Student: The target is a bacterial ferredoxin: MAYVIAEPCIGTKDTACADACPVDCIHPKKGEDGNEEAVQLFIDPVECIDCGACVPVCPVSAIYAADDLPDKWAEFQEKNAAHFGR
The starting minibinder is: QHLRLSREEAVELSLRAAKRLKEIMREFDDKEMIRKYQRFWNAVAMGEIKTEEEVRRAYEDLKAELRKYDREASRVMIAHADEMYEELLALNQ

The two are predicted to dock like this:
Amino acid sequence: MAYVIAEPCIGTKDTACADACPVDCIHPKKGEDGNEEAVQLFIDPVECIDCGACVPVCPVSAIYAADDLPDKWAEFQEKNAAHFGR
Amino acid sequence: QHLRLSREEAVELSLRAAKRLKEIMREFDDKEMIRKYQRFWNAVAMGEIKTEEEVRRAYEDLKAELRKYDREASRVMIAHADEMYEELLALNQ
């Protein structure tokens, strides 16, 4: 089960989570196409290995395992997947 | 005694654990071992394990679980975990 970046990331886009990801599945990073336009960072649920390394490094606590994602943020699971065409 | 990491210390611990995880994955790609390793460090960083005795016990449990896998993979992963554990002890002095 993949991890999901939810609403608290909007407007922050801290990149520590991308730095921590061992499979580099969190985008768009600083310097990548789309970073300036994106309102948040996204996790590719296909590439995610479910390790959780990204969770404790997020300064706004925006990242949850899909199983733990609060109902109020359920839409973010699809938003993360859709960013990568999944 | 309660383990008390500042927020900055917890983030630094987490980033160091993630860096070591990347080193481990260059040699071994057993996702189950990787998840066990990282979940322990997450629990410490997020304050889910609250005392030095609880951390020590959980750490010994982690090592026992890792030893159930391939001997060489477990030896490498435990070496990385031992170094991280010493770093944790240094932070909490």
């Amino acid at each position: 089960m993949a991890y999901v970046i939810a609403e608290p990331c909007i407007g922050t886009k801290d990149t520590a989570c991308a730095d921590a990801c061992p499979v580099d599945c969190i985008h768009p990073k600083k310097g990548e196409d789309g970073n300036e336009e994106a309102v948040q960072l996204f996790i590719d649920p296909v590439e995610c290995i479910d390790c959780g390394a990204c969770v404790p490094v997020c300064p706004v606590s925006a990242i949850y395992a899909a199983d733990d994602l609060p109902d109020k943020w359920a839409e973010f699971q699809e938003k993360n997947a859709a960013h990568f065409g999944r | 005694q309660h383990l008390r990491l500042s927020r900055e210390e917890a983030v630094e611990l987490s980033l160091r654990a993630a860096k070591r995880l990347k080193e481990i994955m260059r040699e071994f790609d057993d996702k189950e071992m990787i998840r066990k390793y990282q979940r322990f460090w997450n629990a410490v960083a997020m304050g889910e394990i609250k005392t030095e005795e609880e951390v020590r016990r959980a750490y010994e449990d982690l090592k026992a679980e890792l030893r159930k896998y391939d001997r060489e993979a477990s030896r490498v992963m435990i070496a990385h975990a031992d170094e991280m554990y010493e770093e944790l002890l240094a932070l909490n002095q």

Tutor: All structures and effects on binding here come from computation, not from experiment.

Student: Is binding worse or better with the binder mutations Lys22 to Arg, Met25 to Tyr and Lys31 to Arg?

Tutor: Worse, by prediction. Arg22 extends its hydrogen bonding along the target backbone and Arg31 forms a salt bridge with target Glu47. However, Arg22 sits near the like charge of target Lys29, and Tyr25 trades methionine's packing against target Pro22 and Ile49 for Val23. These costs may outweigh the gains.

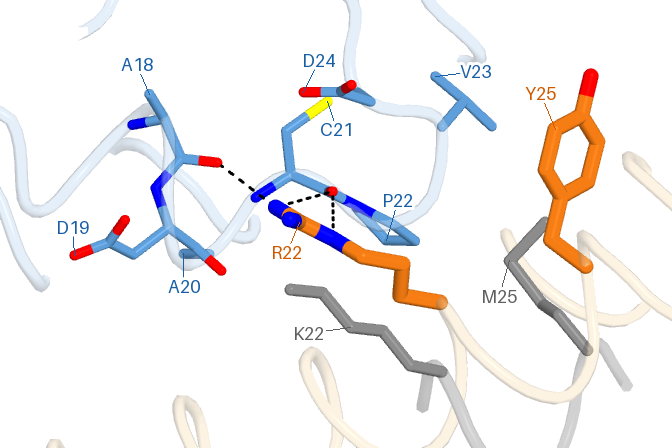
Lys22 to Arg and Met25 to Tyr near target Asp19, Pro22 and Val23, with old side chains gray, new ones orange and target residues blue. Here and below, any dashes link polar atoms that lie close in one sampled model; a bond that most other predictions lack is treated as absent in the text.

Student: Do Val11 to Thr, Lys22 to Ile and Met25 to Trp make a weaker binder?

Tutor: Yes, it is predicted to be weaker. Thr11 gains a hydrogen bond to the backbone of target Pro56, but Ile22 cannot keep lysine's bond to the target's Asp19 backbone. Trp25, like tyrosine, leaves target Pro22 and Ile49 for Val23.

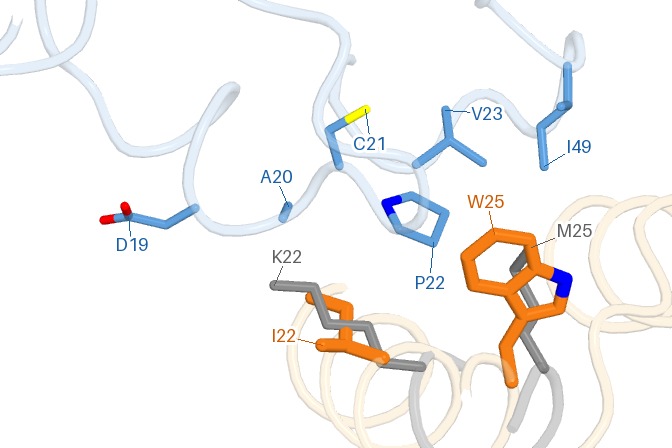
Lys22 to Ile and Met25 to Trp near target Asp19, Pro22, Val23 and Ile49.

Student: Do Lys31 to Arg and Asn42 to Ala leave binding intact?

Tutor: Yes, modelled binding is essentially untouched, and the starting design remains the current lead. Arg31 swaps packing against target Ile49 for a hydrogen bond to the Glu47 backbone, while Ala42 rests against target Gly52 instead of hydrogen bonding to it. The exchanges seem to cancel.

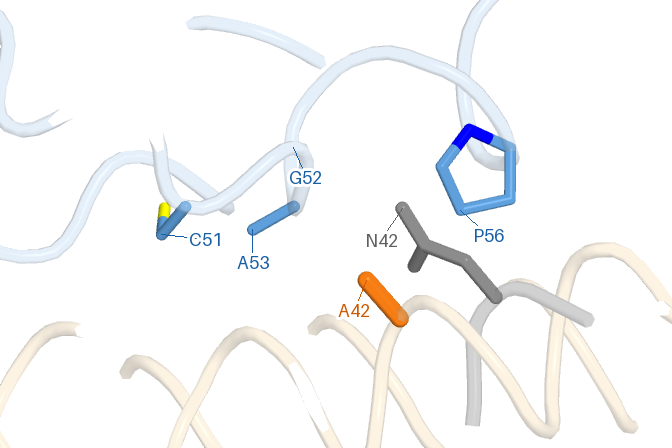
Asn42 to Ala beside target Gly52, Ala53 and Pro56.

Student: Are Ala18 to Glu and Arg35 to Phe expected to enhance or reduce affinity?

Tutor: They are expected to reduce it greatly. No reliable bound arrangement emerges, so any reason is an inference. Glutamate may crowd target Ala20, where the binder's Ala18 sits, and phenylalanine cannot replace Arg35's hydrogen bond to the backbone of target Ile49.

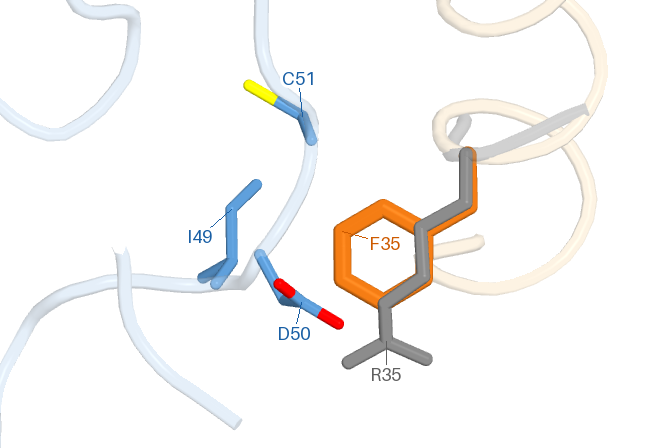
Arg35 to Phe, overlaid on the earlier design's pose, near target Ile49, Asp50 and Cys51.

Student: Ala18 to Ile with Arg35 to Glu: good idea or bad for binding?

Tutor: Bad; predicted binding drops steeply, and the candidate cannot be placed with confidence. Position 18 again grows bulkier, and Glu35 would put a negative charge beside target Asp50, which probably repels it.

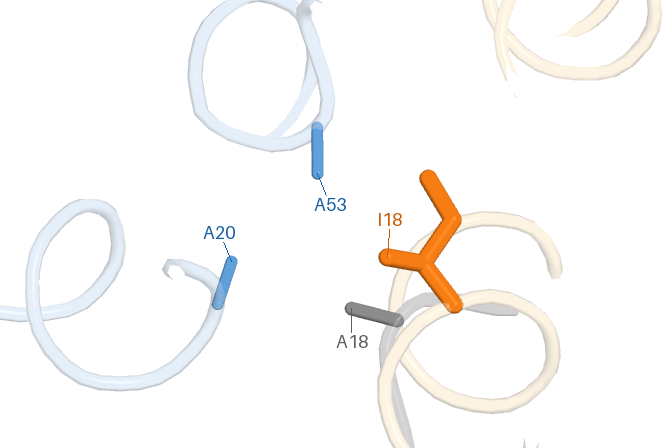
Ala18 to Ile, overlaid on the earlier design's pose, near target Ala20 and Ala53.

Student: Do Leu15 to Tyr, Ala18 to Thr and Ile34 to Leu improve affinity?

Tutor: No, computed affinity drops. Tyr15 spreads onto target Asp19 and Ala20, Thr18 stays against Ala20, and Leu34 meets target Ile49. These contacts don't explain the decline, though further along the first helix, binder Arg7 and Ser14 lose hold of target Pro59 and Pro56.

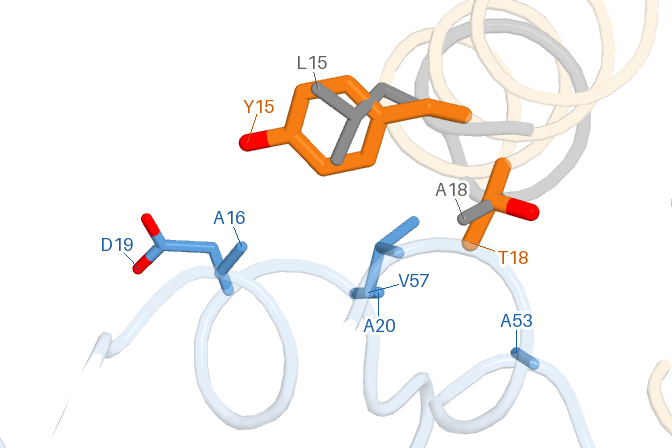
Leu15 to Tyr and Ala18 to Thr near target Asp19, Ala20 and Val57.

Student: Is binding worse or better with Ala18 to Leu, Leu21 to Ile and Asn42 to Asp?

Tutor: Far worse in the prediction, with no dependable complex to inspect. The first two mutations may disturb the fit against target Ala20 and Pro22. Aspartate also lacks the amide with which Asn42 can donate a hydrogen bond to the target's Gly52 backbone.

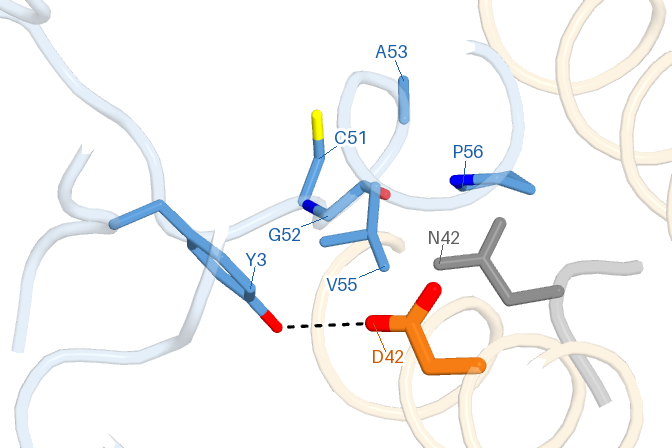
Asn42 to Asp near target Gly52, Ala53 and Pro56.

Student: Do Lys22 to Glu and Gln38 to Asp weaken the binder?

Tutor: Yes, it is predicted to be much weaker, and its placement is uncertain. Glu22 cannot donate lysine's hydrogen bond and would approach acidic target Asp19. Asp38 would probably bury a charge against target Cys51 and Ala53.

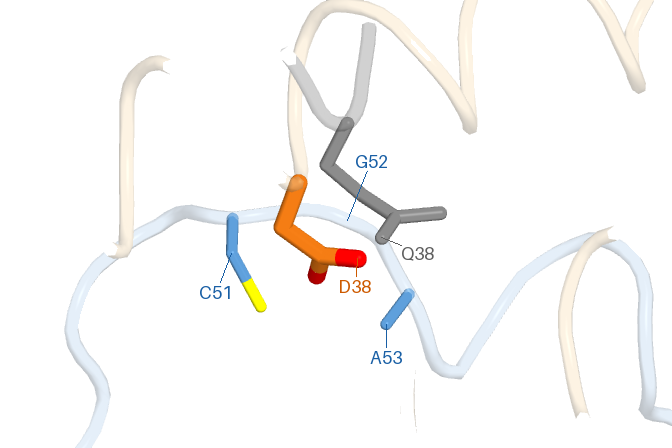
Gln38 to Asp beside target Cys51, Gly52 and Ala53.

Student: Do Ala18 to Val and Met46 to Phe leave binding intact?

Tutor: No, they impair modelled binding. Val18 reaches target Pro22 as well as Ala20, but binder Leu21 loses that proline. Phe46 keeps target Pro56 and loses Val55, perhaps because a rigid ring follows this surface less well than flexible methionine.

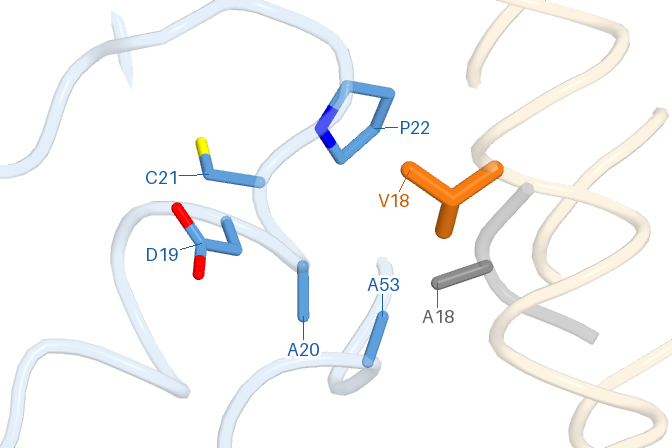
Ala18 to Val near target Ala20 and Pro22.

Student: Should Val11 to Gly, Ala18 to Phe and Leu21 to Arg enhance or reduce affinity?

Tutor: A large reduction is expected, with no trustworthy binding mode. Glycine may loosen the first helix, phenylalanine may collide with target Ala20, and arginine brings a charge where leucine lies against nonpolar target Pro22. Their effects cannot be separated.

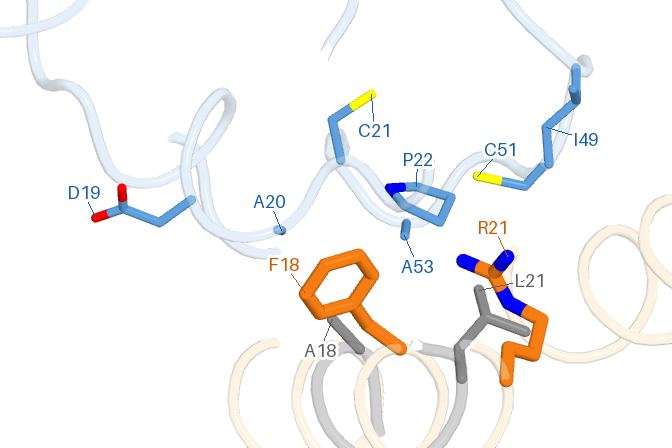
Ala18 to Phe and Leu21 to Arg near target Ala20, Pro22 and Ile49.

Student: Ser14 to Leu, Lys31 to Arg and Asn42 to Ala: good idea or bad?

Tutor: Good; predicted affinity rises, and this candidate becomes the current lead. Leu14 contacts target Ala53, whereas serine lay against Pro56, and Ala42 also meets Ala53. Arg31 forms a salt bridge and a backbone hydrogen bond with target Glu47 while lying along Val23 and Ile49. The other two mutations were neutral without Leu14, so leucine makes the difference in this combination, plausibly by covering nonpolar surface.

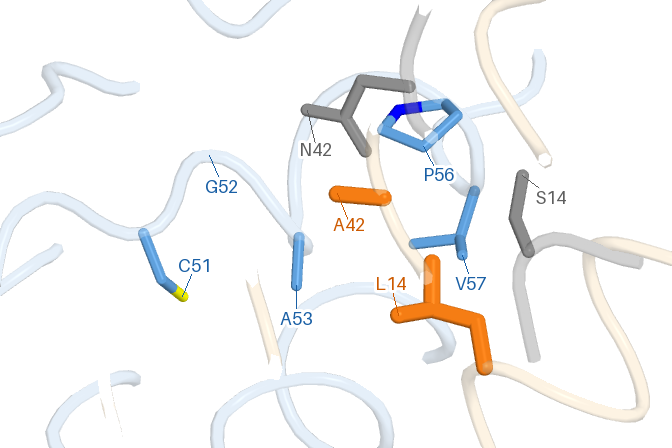
Asn42 to Ala and Ser14 to Leu near target Ala53, Pro56 and Val57.

Student: On that lead, do Ala18 to Leu and Met46 to Trp improve affinity?

Tutor: No, predicted affinity falls sharply, and no convincing complex forms. Leucine may be too large for alanine's place against target Ala20, and tryptophan may fit poorly where methionine covers target Val55 and Pro56.

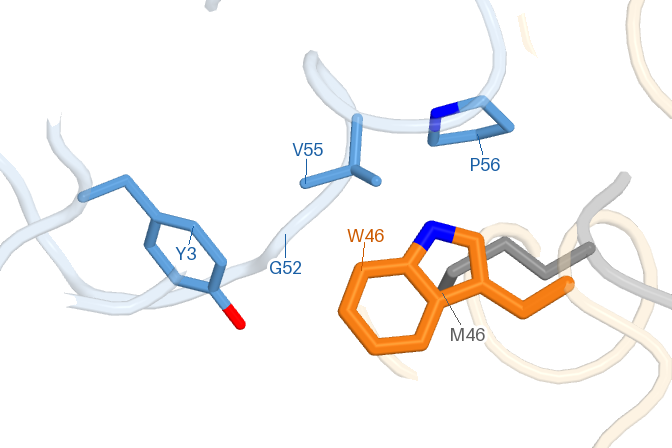
Met46 to Trp near target Tyr3, Val55 and Pro56.

Student: Is binding worse or better with Met25 to Ile, Arg31 to Gln and Arg39 to Asn?

Tutor: Worse, as computed. Ile25 loses methionine's contact with target Val23. Gln31 keeps target Ile49 but gives up Val23 and the bonds to Glu47. Asn39 still bonds to the target backbone at Cys51, but not at Asp50. Removing long, positive side chains from this acidic patch probably contributes.

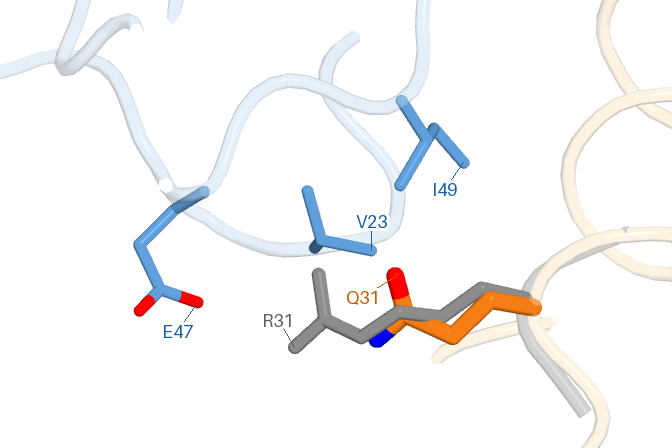
Arg31 to Gln near target Val23, Glu47 and Ile49.

Student: Do Met25 to Tyr and Gln38 to Met make a weaker binder?

Tutor: Not weaker; it is predicted to be stronger, and both mutations join the current lead. Met38 gives up glutamine's hydrogen bond to the target's Ala20 backbone but keeps the packing against Pro22, Cys51 and Ala53, a largely nonpolar patch that may suit methionine better. Tyr25 only grazes target Val23, where Met25 rested. Neither mutation appears alone, so the credit stays with the pair.

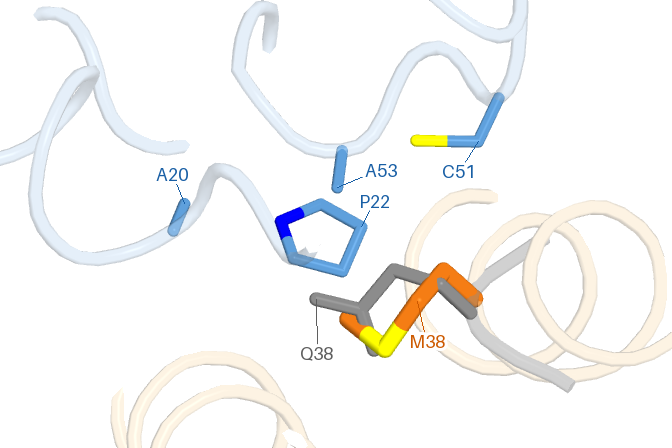
Gln38 to Met among target Ala20, Pro22, Cys51 and Ala53.

Student: Do Lys22 to Arg and Ala73 to Leu leave binding intact?

Tutor: No, predicted binding is impaired. Arg22 keeps lysine's hydrogen bonds to the target backbone at Asp19 and Cys21, and position 73, in the fourth helix, has no lasting target contact either way. Binder Met38 loses target Ala53, but the contacts offer no clear cause.

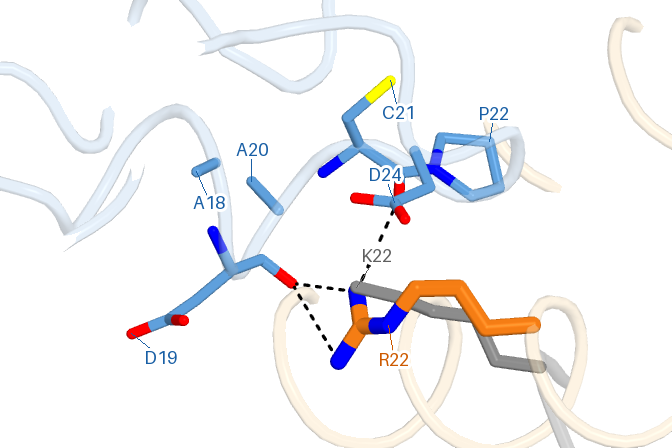
Lys22 to Arg near target Asp19, Cys21 and Pro22.

Student: Are Ala18 to Glu and Met38 to Gln expected to enhance or reduce affinity?

Tutor: They are expected to reduce it greatly. Glu18 still touches target Ala20 but lies near target Asp24, suggesting repulsion. Gln38 regains its bond to the Ala20 backbone and loses target Ala53, while binder Lys22 loses its bond to target Asp19.

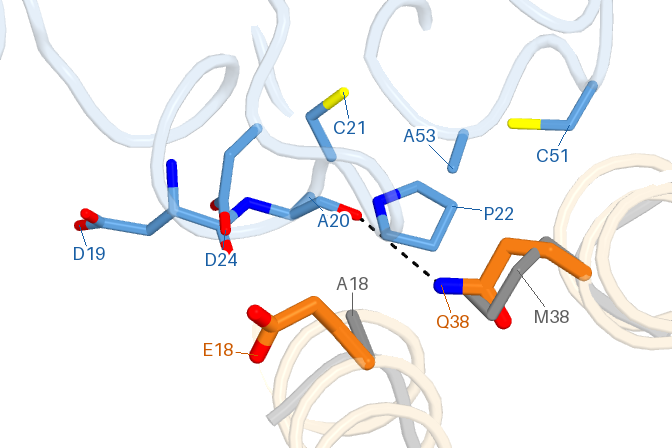
Met38 to Gln and Ala18 to Glu near target Ala20, Pro22, Asp24 and Cys51.

Student: Leu15 to Phe with Ala42 to Glu: good idea or bad?

Tutor: Bad; modelled binding drops a long way. Phe15 keeps leucine's contacts and adds target Ala16. Glu42 presses against target Gly52, Ala53 and Pro56, which alanine only brushes, and binder Leu14 and Met38 each lose some packing. Burying an unpaired charge is a plausible cost, though phenylalanine may share the blame.

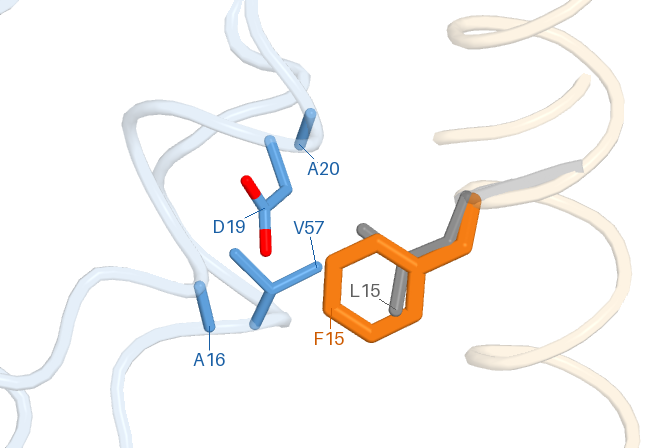
Leu15 to Phe near target Ala16, Asp19, Ala20 and Val57.

Student: Which design comes out best overall?

Tutor: The one carrying Ser14 to Leu, Met25 to Tyr, Lys31 to Arg, Gln38 to Met and Asn42 to Ala. It is predicted to bind far better than the start, with a confidently modelled interface.
Its sequence is: QHLRLSREEAVELLLRAAKRLKEIYREFDDREMIRKYMRFWAAVAMGEIKTEEEVRRAYEDLKAELRKYDREASRVMIAHADEMYEELLALNQ

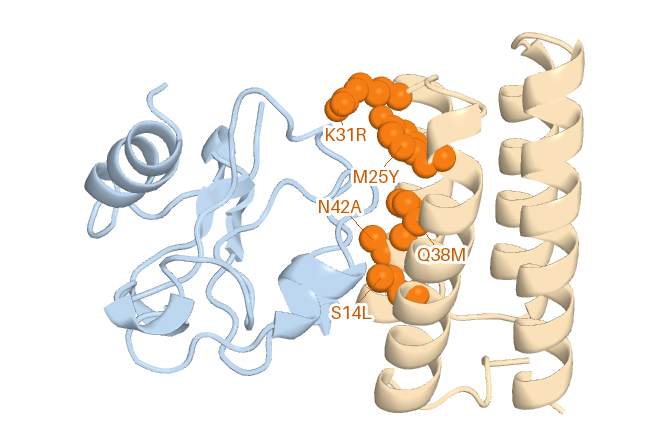
The final complex, with the target pale blue, the binder pale orange and side chains that differ from the start as orange spheres.

Student: What does this target want from a binder?

Tutor: The predictions favor a nonpolar center carried by the binder's first two helices. On the first, Val11, Leu14, Leu15 and Ala18 together cover target Ala20, Ala53 and Val57. On the second, Ile34 and Met38 cover target Pro22, Ile49, Cys51 and Ala53, while Ala45 and Met46 meet the target's Val55 and Pro56 patch.

Around that center they favor long, positive side chains: Lys22 bonding to the target backbone at Asp19 and Cys21, Arg31 pairing with target Glu47, Arg35 lying along target Ile49 to Cys51, and Arg39 pairing with target Asp50.

They also favor keeping binder position 18 as small as alanine. Every candidate that enlarges it fares worse, though less severely with threonine or valine, and every candidate that adds an acidic residue to the interface fares far worse. These mutations always come with others, so the lesson rests on the pattern, but it argues for avoiding bulk opposite target Ala20 and negative charge across the binding face.